The target was the GK1464-like domain-containing protein from Bacillaceae.

Target sequence: MDNISREALISEMNDTLKHMLEKYDLDDIGIFEEEGEGNRFYLGYTVRKNGEVFMIHMPFEKDENGNLARLEKSWAIESDEVDTRGYDNLDDVFNYLEMGF

Starting minibinder sequence: MPLTKEEFLEEAERAAREGLAELERGEPSFEVVVMADYYLDARRRVARLLAERGVFLSGVRREDGVRVFRFARSFAARR

Here is the predicted structure of the unmutated complex.
Amino acid sequence: MDNISREALISEMNDTLKHMLEKYDLDDIGIFEEEGEGNRFYLGYTVRKNGEVFMIHMPFEKDENGNLARLEKSWAIESDEVDTRGYDNLDDVFNYLEMGF
Amino acid sequence: MPLTKEEFLEEAERAAREGLAELERGEPSFEVVVMADYYLDARRRVARLLAERGVFLSGVRREDGVRVFRFARSFAARR
Repeated sequence: MDNISREALISEMNDTLKHMLEKYDLDDIGIFEEEGEGNRFYLGYTVRKNGEVFMIHMPFEKDENGNLARLEKSWAIESDEVDTRGYDNLDDVFNYLEMGF
Repeated sequence: MPLTKEEFLEEAERAAREGLAELERGEPSFEVVVMADYYLDARRRVARLLAERGVFLSGVRREDGVRVFRFARSFAARR
């Protein structure tokens, strides 16, 4: 029940890209995924906001079938200058980015 | 002879520019292989160049000793 296919999750995320672009006044947005060590997997977005590029992602573990289990319900923000985590939702992420970090 | 770090990063840039042509031909994405040791340097060099053209780093996967970057058109660039 708690595990979801990677493809299904990415499909849902694709359906929300326009909404996020408009809601957070982003310059641009795309899906971002990254394999970590072992079965660790990171999924989220690459965004451009006010000319700066950020990767915003949440950690998962892949099971033996390739389905994803969420490790924590928190977002991390990564860029050339920033590497922070612990954001409970996307509103908190983009409030941080609005402060001119 | 193994490549120097700078030669490797230049090769990664060249691969990225060739990938732009693949996207223009209608391919949904392209990949650039980088040595794991140069992951951060390669990301900074290549991803910034492409982001200005509406091409985002959309994925990173791990293989033995390397990282494989996937690049695809951003949402706005696909419209």

All structures and effects described here were predicted by computation, and none was measured in an experiment.

The first variant combined L57->F and S58->D, and its predicted binding was far weaker. In the starting design these residues lay in the binder's second strand, where L57 rested against target F32 and made a backbone hydrogen bond to T46, while S58 paired backbone to backbone with target E33. The variant could not be placed reliably on the target, so its contacts are unknown. An aspartate beside this acidic strand may have been repelled.

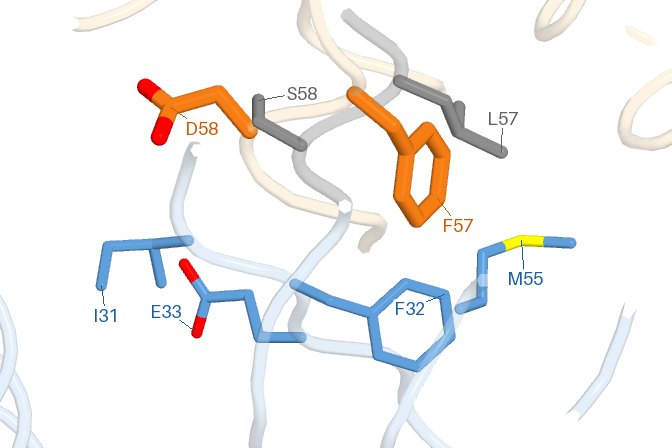
The L57->F and S58->D changes near target I31, F32, E33 and M55, with old side chains in gray, new ones in orange and target residues in blue. Only one of the repeated predictions is pictured each time, with dashes for its possible hydrogen bonds; the discussion ignores those that don't recur across predictions.

The calculation strongly favored R43->K, R48->K and S58->A together. In the binder's second helix, K43 kept the salt bridge to target E78, added one to E34 and touched M55, while K48 preserved the bridge to target D80. A58 retained the backbone pairing with target E33, and binder R44 gained contact with S79. Positive charge thus still faced the acidic surface, although no single change could be credited. This variant became the parent.

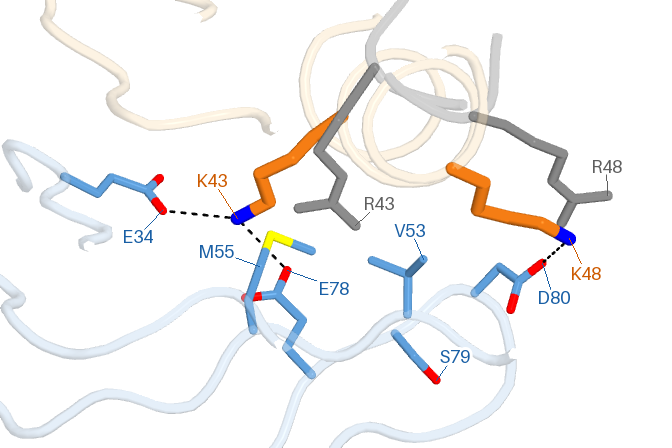
The R43->K and R48->K changes, shown with target E34, V53, M55, E78, S79 and D80.

With L23->F in the first helix and R79->Q at the C terminus, the design was superior by the score. Neither position made a lasting contact with the target before or after. The only addition was between binder L57 and target M55, so the contacts offer little explanation. Both changes were carried forward into the new parent.

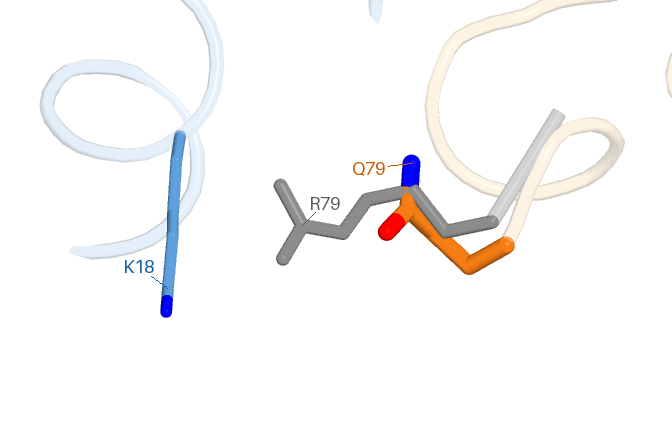
The R79->Q change, shown with target K18.

Combining M35->P, G59->S and F75->Y left predicted binding essentially unchanged. Position 35, in the first strand, stayed off the interface, while S59 leaned on target E33, which glycine had only grazed. In the C-terminal loop, Y75 reproduced the phenylalanine's contacts with target L17, K18, L21 and I29, as might be expected of a similar aromatic ring. Binder L57 lost target M55 and binder R70 lost its salt bridge to E33. The parent was retained.

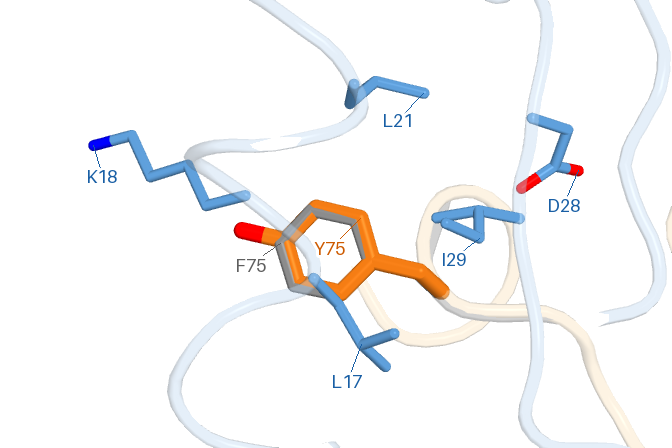
The F75->Y change among target L17, K18, L21, D28 and I29.

A variant carrying L57->G, S74->L and A77->L was heavily disfavored. Without a side chain, position 57 lost target F32 and M55, and its backbone bond to T46 also disappeared. L74 could not replace the serine's hydrogen bond to target D28. L77 moved against target L17 and K18 and paired with the I29 backbone, while binder F75 lost L17, K18 and L21. This suggests that the loop had shifted, with leucine only partly filling the ring's place.

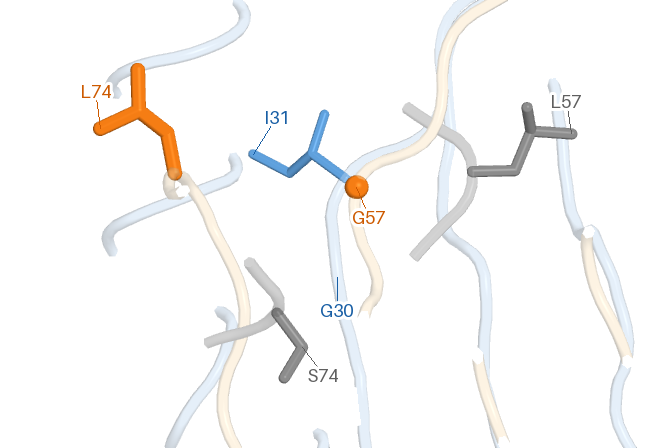
The L57->G and S74->L changes near target G30 and I31, with the old binder superposed on the new pose.

Predicted binding was also much weaker with L40->S, R62->L and A76->P. Binder R62, in the second strand, had lain along target E35, G36 and E37 and hydrogen bonded to the G36 backbone; leucine kept only the main-chain bond to E35. P76 touched target L21 and D28 but lost the backbone bond to D28, consistent with proline's lack of an amide hydrogen. S40 gave up a marginal contact with target E78. The lost polar interactions were a plausible cause.

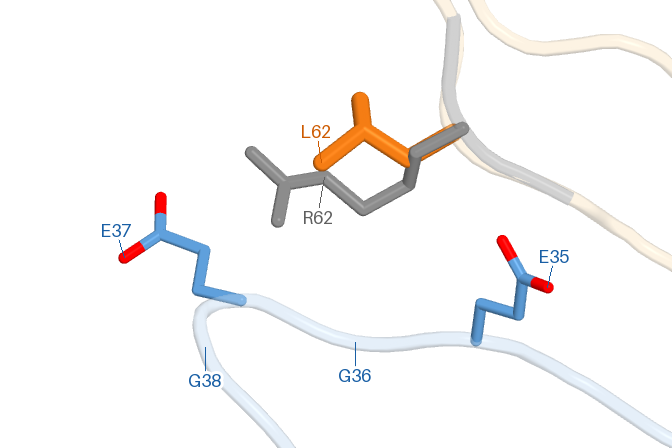
The R62->L change beside target E35, G36, E37 and G38.

The changes R44->S, L57->F and R61->H produced a markedly inferior variant. In the parent's second helix, R44 stretched across target E78, S79 and D80 and formed salt bridges with E78 and D83. The short, neutral serine scarcely reached this patch. H61 likewise only brushed target E35, against which the arginine had rested, whereas F57 kept the leucine's contacts. Removing two positive charges from an acidic interface probably contributed.

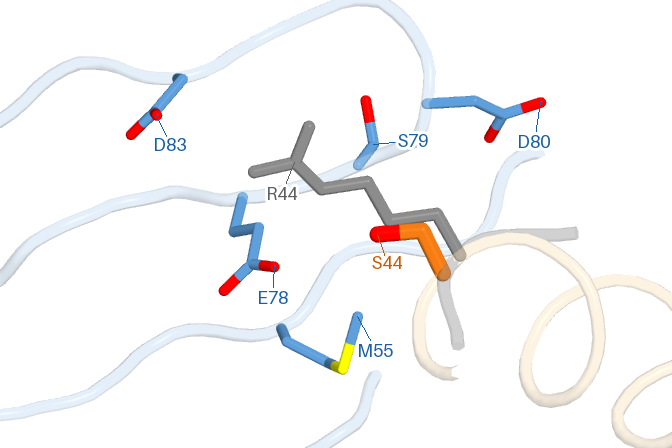
The R44->S change, shown with target M55, E78, S79, D80 and D83.

When R44->M was joined by A58->R and R61->D, the calculation again went strongly against the variant. Methionine covered target M55, E78, S79 and D80 but could form no salt bridges, suggesting that length was no substitute for charge. D61 placed a negative charge close to target E35, and R58 simply kept the backbone pairing with E33. Binder R67 gained a salt bridge to target E37, but binder R62 lost contact with E35 and G36, and R70 lost its bridge to E33.

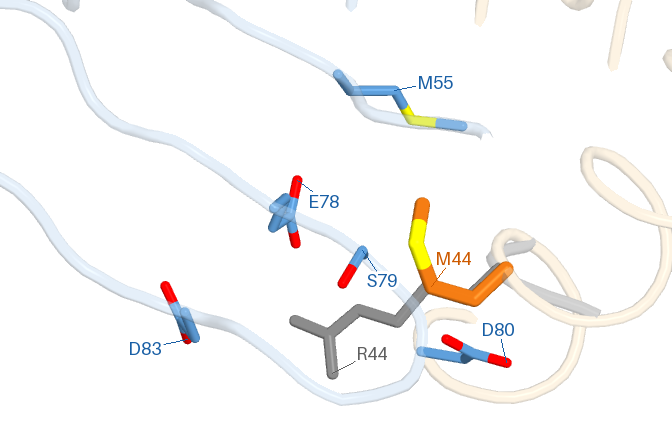
The R44->M change against target M55, E78, S79, D80 and D83.

The pair A47->V and F75->N weakened predicted binding substantially. N75 kept the backbone pairing with target I29, touched L17 and G30 and hydrogen bonded to the I31 backbone, but it gave up the ring's packing against K18, L21 and I29. A small amide seems poorly suited to this largely nonpolar site. In the second helix, valine made less contact with target M55 than alanine had, despite being larger.

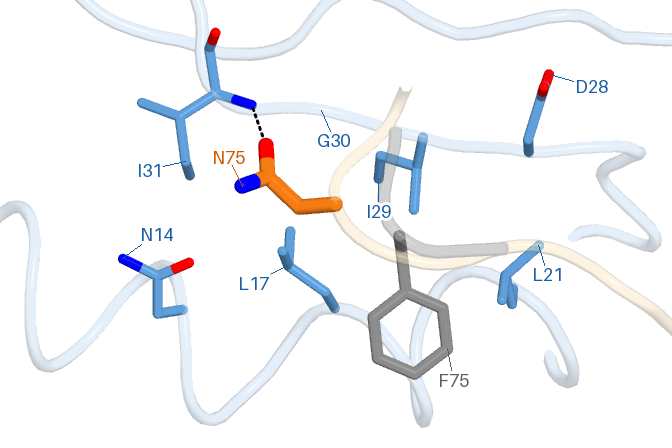
The F75->N change, shown with target N14, L17, L21, D28, I29, G30 and I31.

A58->R together with R62->K was inferior to the parent. R58 added packing and a hydrogen bond at target I31, but K62 retained only the backbone bond to E35, losing the arginine's side-chain contacts along target E35 to E37. Binder R61 also left E35. Since lysine preserved the charge, the reach and hydrogen-bonding capacity of the guanidinium group may have mattered at position 62.

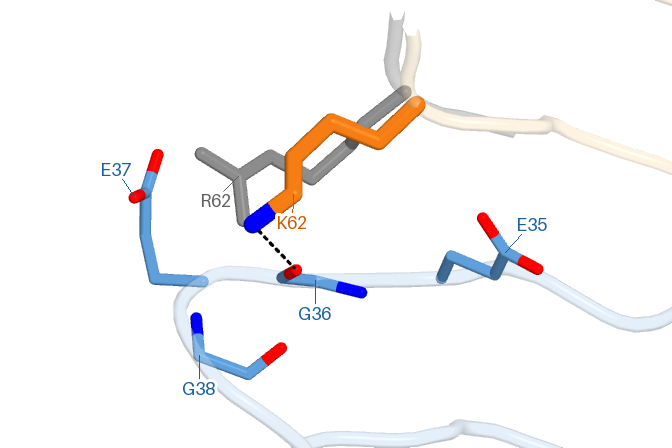
The R62->K change beside target E35, G36, E37 and G38.

Introducing A51->Q and A58->V gave far weaker predicted binding. Q51, in the second helix, kept the alanine's contact with target V53 and added one with target R48, while V58 still paired with the E33 backbone. Further along the strand, binder R62 lost its packing against target E35 and G36. The contacts at the changed positions do not account for so large an effect.

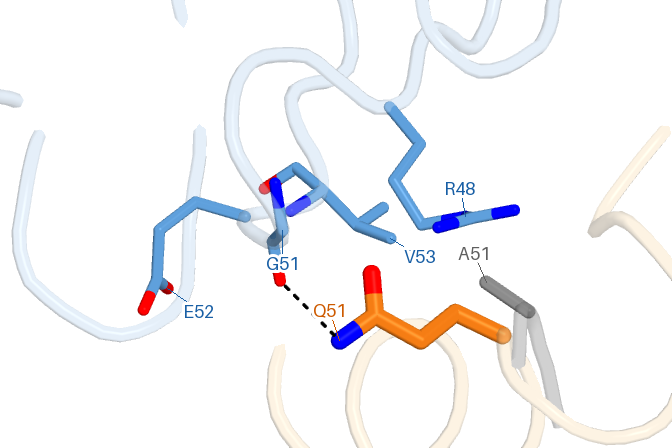
The A51->Q change near target R48, G51, E52 and V53.

The variant with L57->E, R61->K and A76->V was strongly disfavored. No dependable binding arrangement was obtained, so only the parent's contacts can guide interpretation. There, binder L57 lay against target F32 and M55, R61 against E35, and A76 bonded to D28 through its backbone. Putting a carboxylate into the hydrophobic site of L57 seems the most disruptive change, although it was not examined alone.

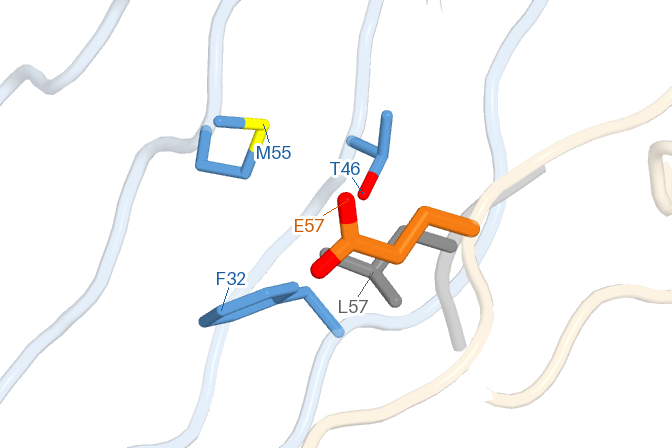
The L57->E change, shown with target F32, T46 and M55.

Predicted binding was weaker with K43->R and F75->Y. R43 kept both salt bridges, to target E34 and E78, and touched M55; Y75 again matched the phenylalanine's contacts. Only the contact between binder L57 and target M55 disappeared, and it had also been lost in the earlier tyrosine variant that matched the parent. The contacts therefore leave this result unexplained.

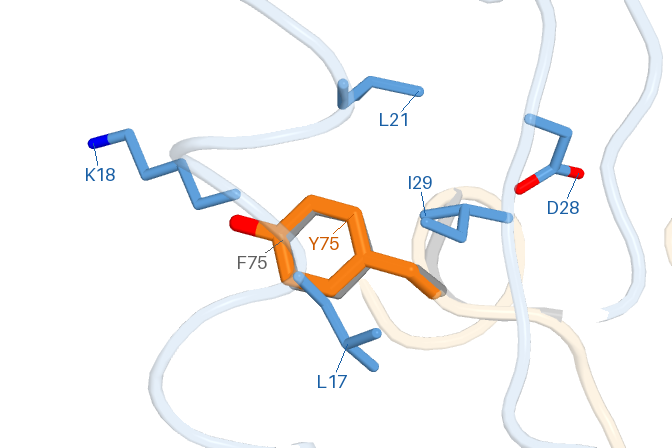
The F75->Y change, with its target neighbors L17, K18, L21, D28 and I29.

R44->L, L57->E and A58->H together were far inferior by the score. L44 touched target M55, E78 and S79 but had no charge to offer E78 or D83. E57 lost target F32, M55 and the bond to T46, merely skimming G30 and I31. H58 took up contact with target F32 and added backbone pairing with I31, which apparently could not offset the loss of both a charged and a hydrophobic anchor.

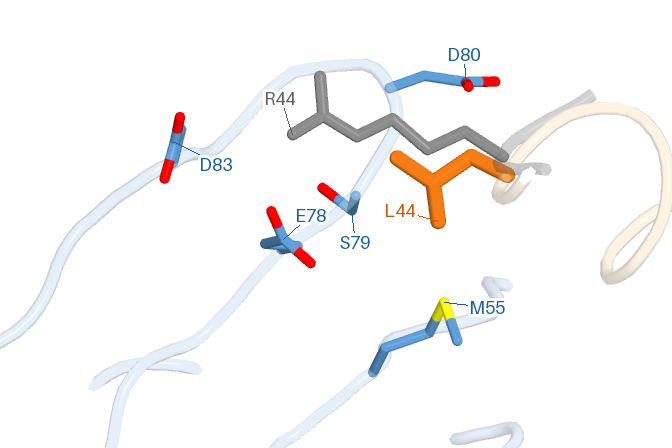
The R44->L change, shown with target M55, E78, S79, D80 and D83.

The calculation heavily disfavored G54->Q, L57->F and R62->E. Q54, in the loop before the second strand, lost the glycine's faint contact with target D28. E62 kept only the backbone bond to target E35, and its negative charge was presumably unwelcome near E35 and E37. F57 again preserved the leucine's contacts. All three variants containing it fared badly, but each carried other potentially damaging changes, leaving its own effect uncertain.

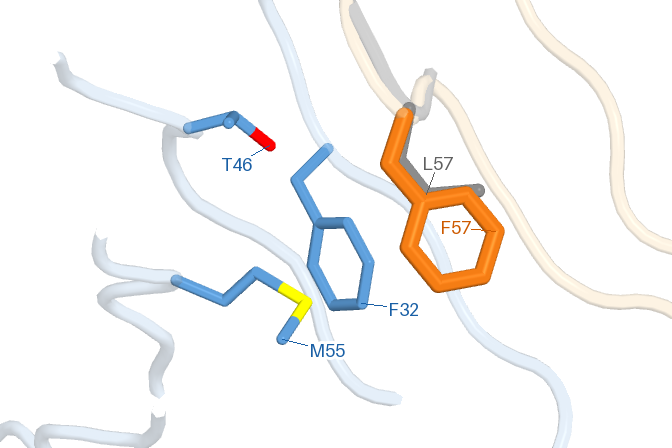
The L57->F change against target F32, T46 and M55.

Enlarging two strand residues through A58->F and V60->L made predicted binding much weaker. Both kept their backbone pairing, F58 with target E33 and L60 with E33 and E35, and L60 still touched E34. The losses lay nearby: binder Y39 no longer hydrogen bonded to target E34, L57 left M55, and R62 stopped packing against E35. The extra bulk may have disturbed the fit around the paired strands.

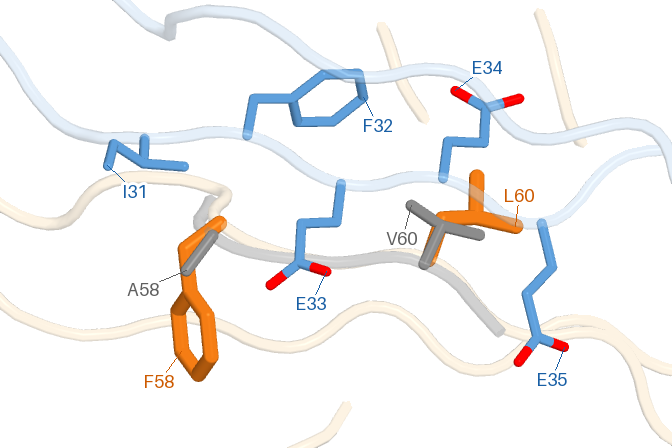
The V60->L and A58->F changes along target I31, F32, E33, E34 and E35.

A variant with R44->K and K48->L was disfavored. Despite its positive charge, K44 formed neither of the arginine's salt bridges and touched only target S79. L48 lay against target V53 and D80 but gave up the salt bridge to D80. The helix thus lost much of its charge pairing with the target, a likely reason for the decline.

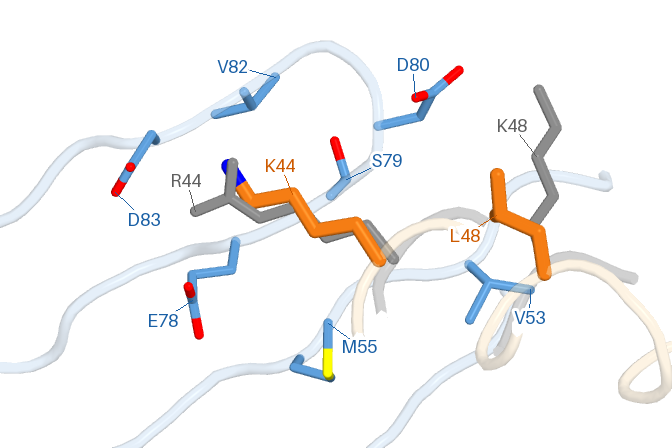
The R44->K and K48->L changes, shown with target V53, M55, E78, S79, D80, V82 and D83.

The best design overall carried L23->F, R43->K, R48->K, S58->A and R79->Q. Its interface was modelled with confidence, and its predicted binding was far stronger than that of the starting design.

Final sequence: MPLTKEEFLEEAERAAREGLAEFERGEPSFEVVVMADYYLDAKRRVAKLLAERGVFLAGVRREDGVRVFRFARSFAARQ

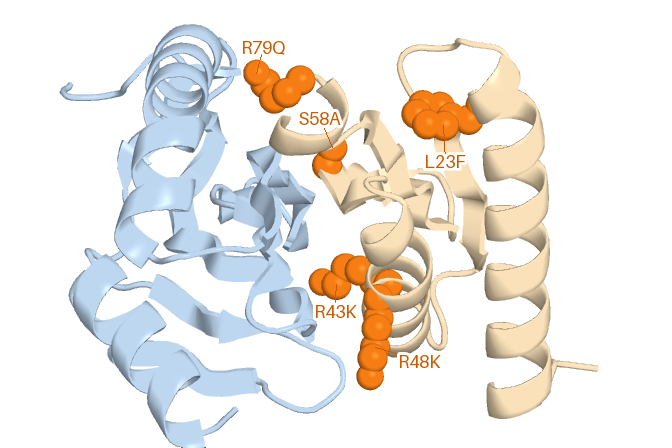
The final complex, with the target in pale blue, the binder in pale orange and side chains differing from the start as orange spheres.

Because changes were always made in groups, preferences at individual positions remain inferences. The predictions favor a binder strand that pairs with the backbone of target E33 and E35, with a small alanine at position 58 and valine at 60. Hydrophobic side chains anchor this region, with binder F56 against target I29, T46 and V47, and L57 against F32 and M55. An aromatic ring at binder position 75, preferably the phenylalanine, covers target L17, K18, L21 and I29, while binder S74 and the A76 backbone hydrogen bond to target D28.

Around this core, the predictions favor positive side chains facing the target's acidic residues: K43 at E34 and E78, R44 at E78 and D83, K48 at D80, R61 and R62 along E35 to E37, and R70 at E33. Arginine appears especially suited to binder positions 44 and 62, where lysine did not reproduce its contacts. They argue against acidic residues in the pairing strand, added bulk at 58 or 60, loss of hydrophobic side chains at 57 or 75, and trading the helix's salt bridges for nonpolar contact.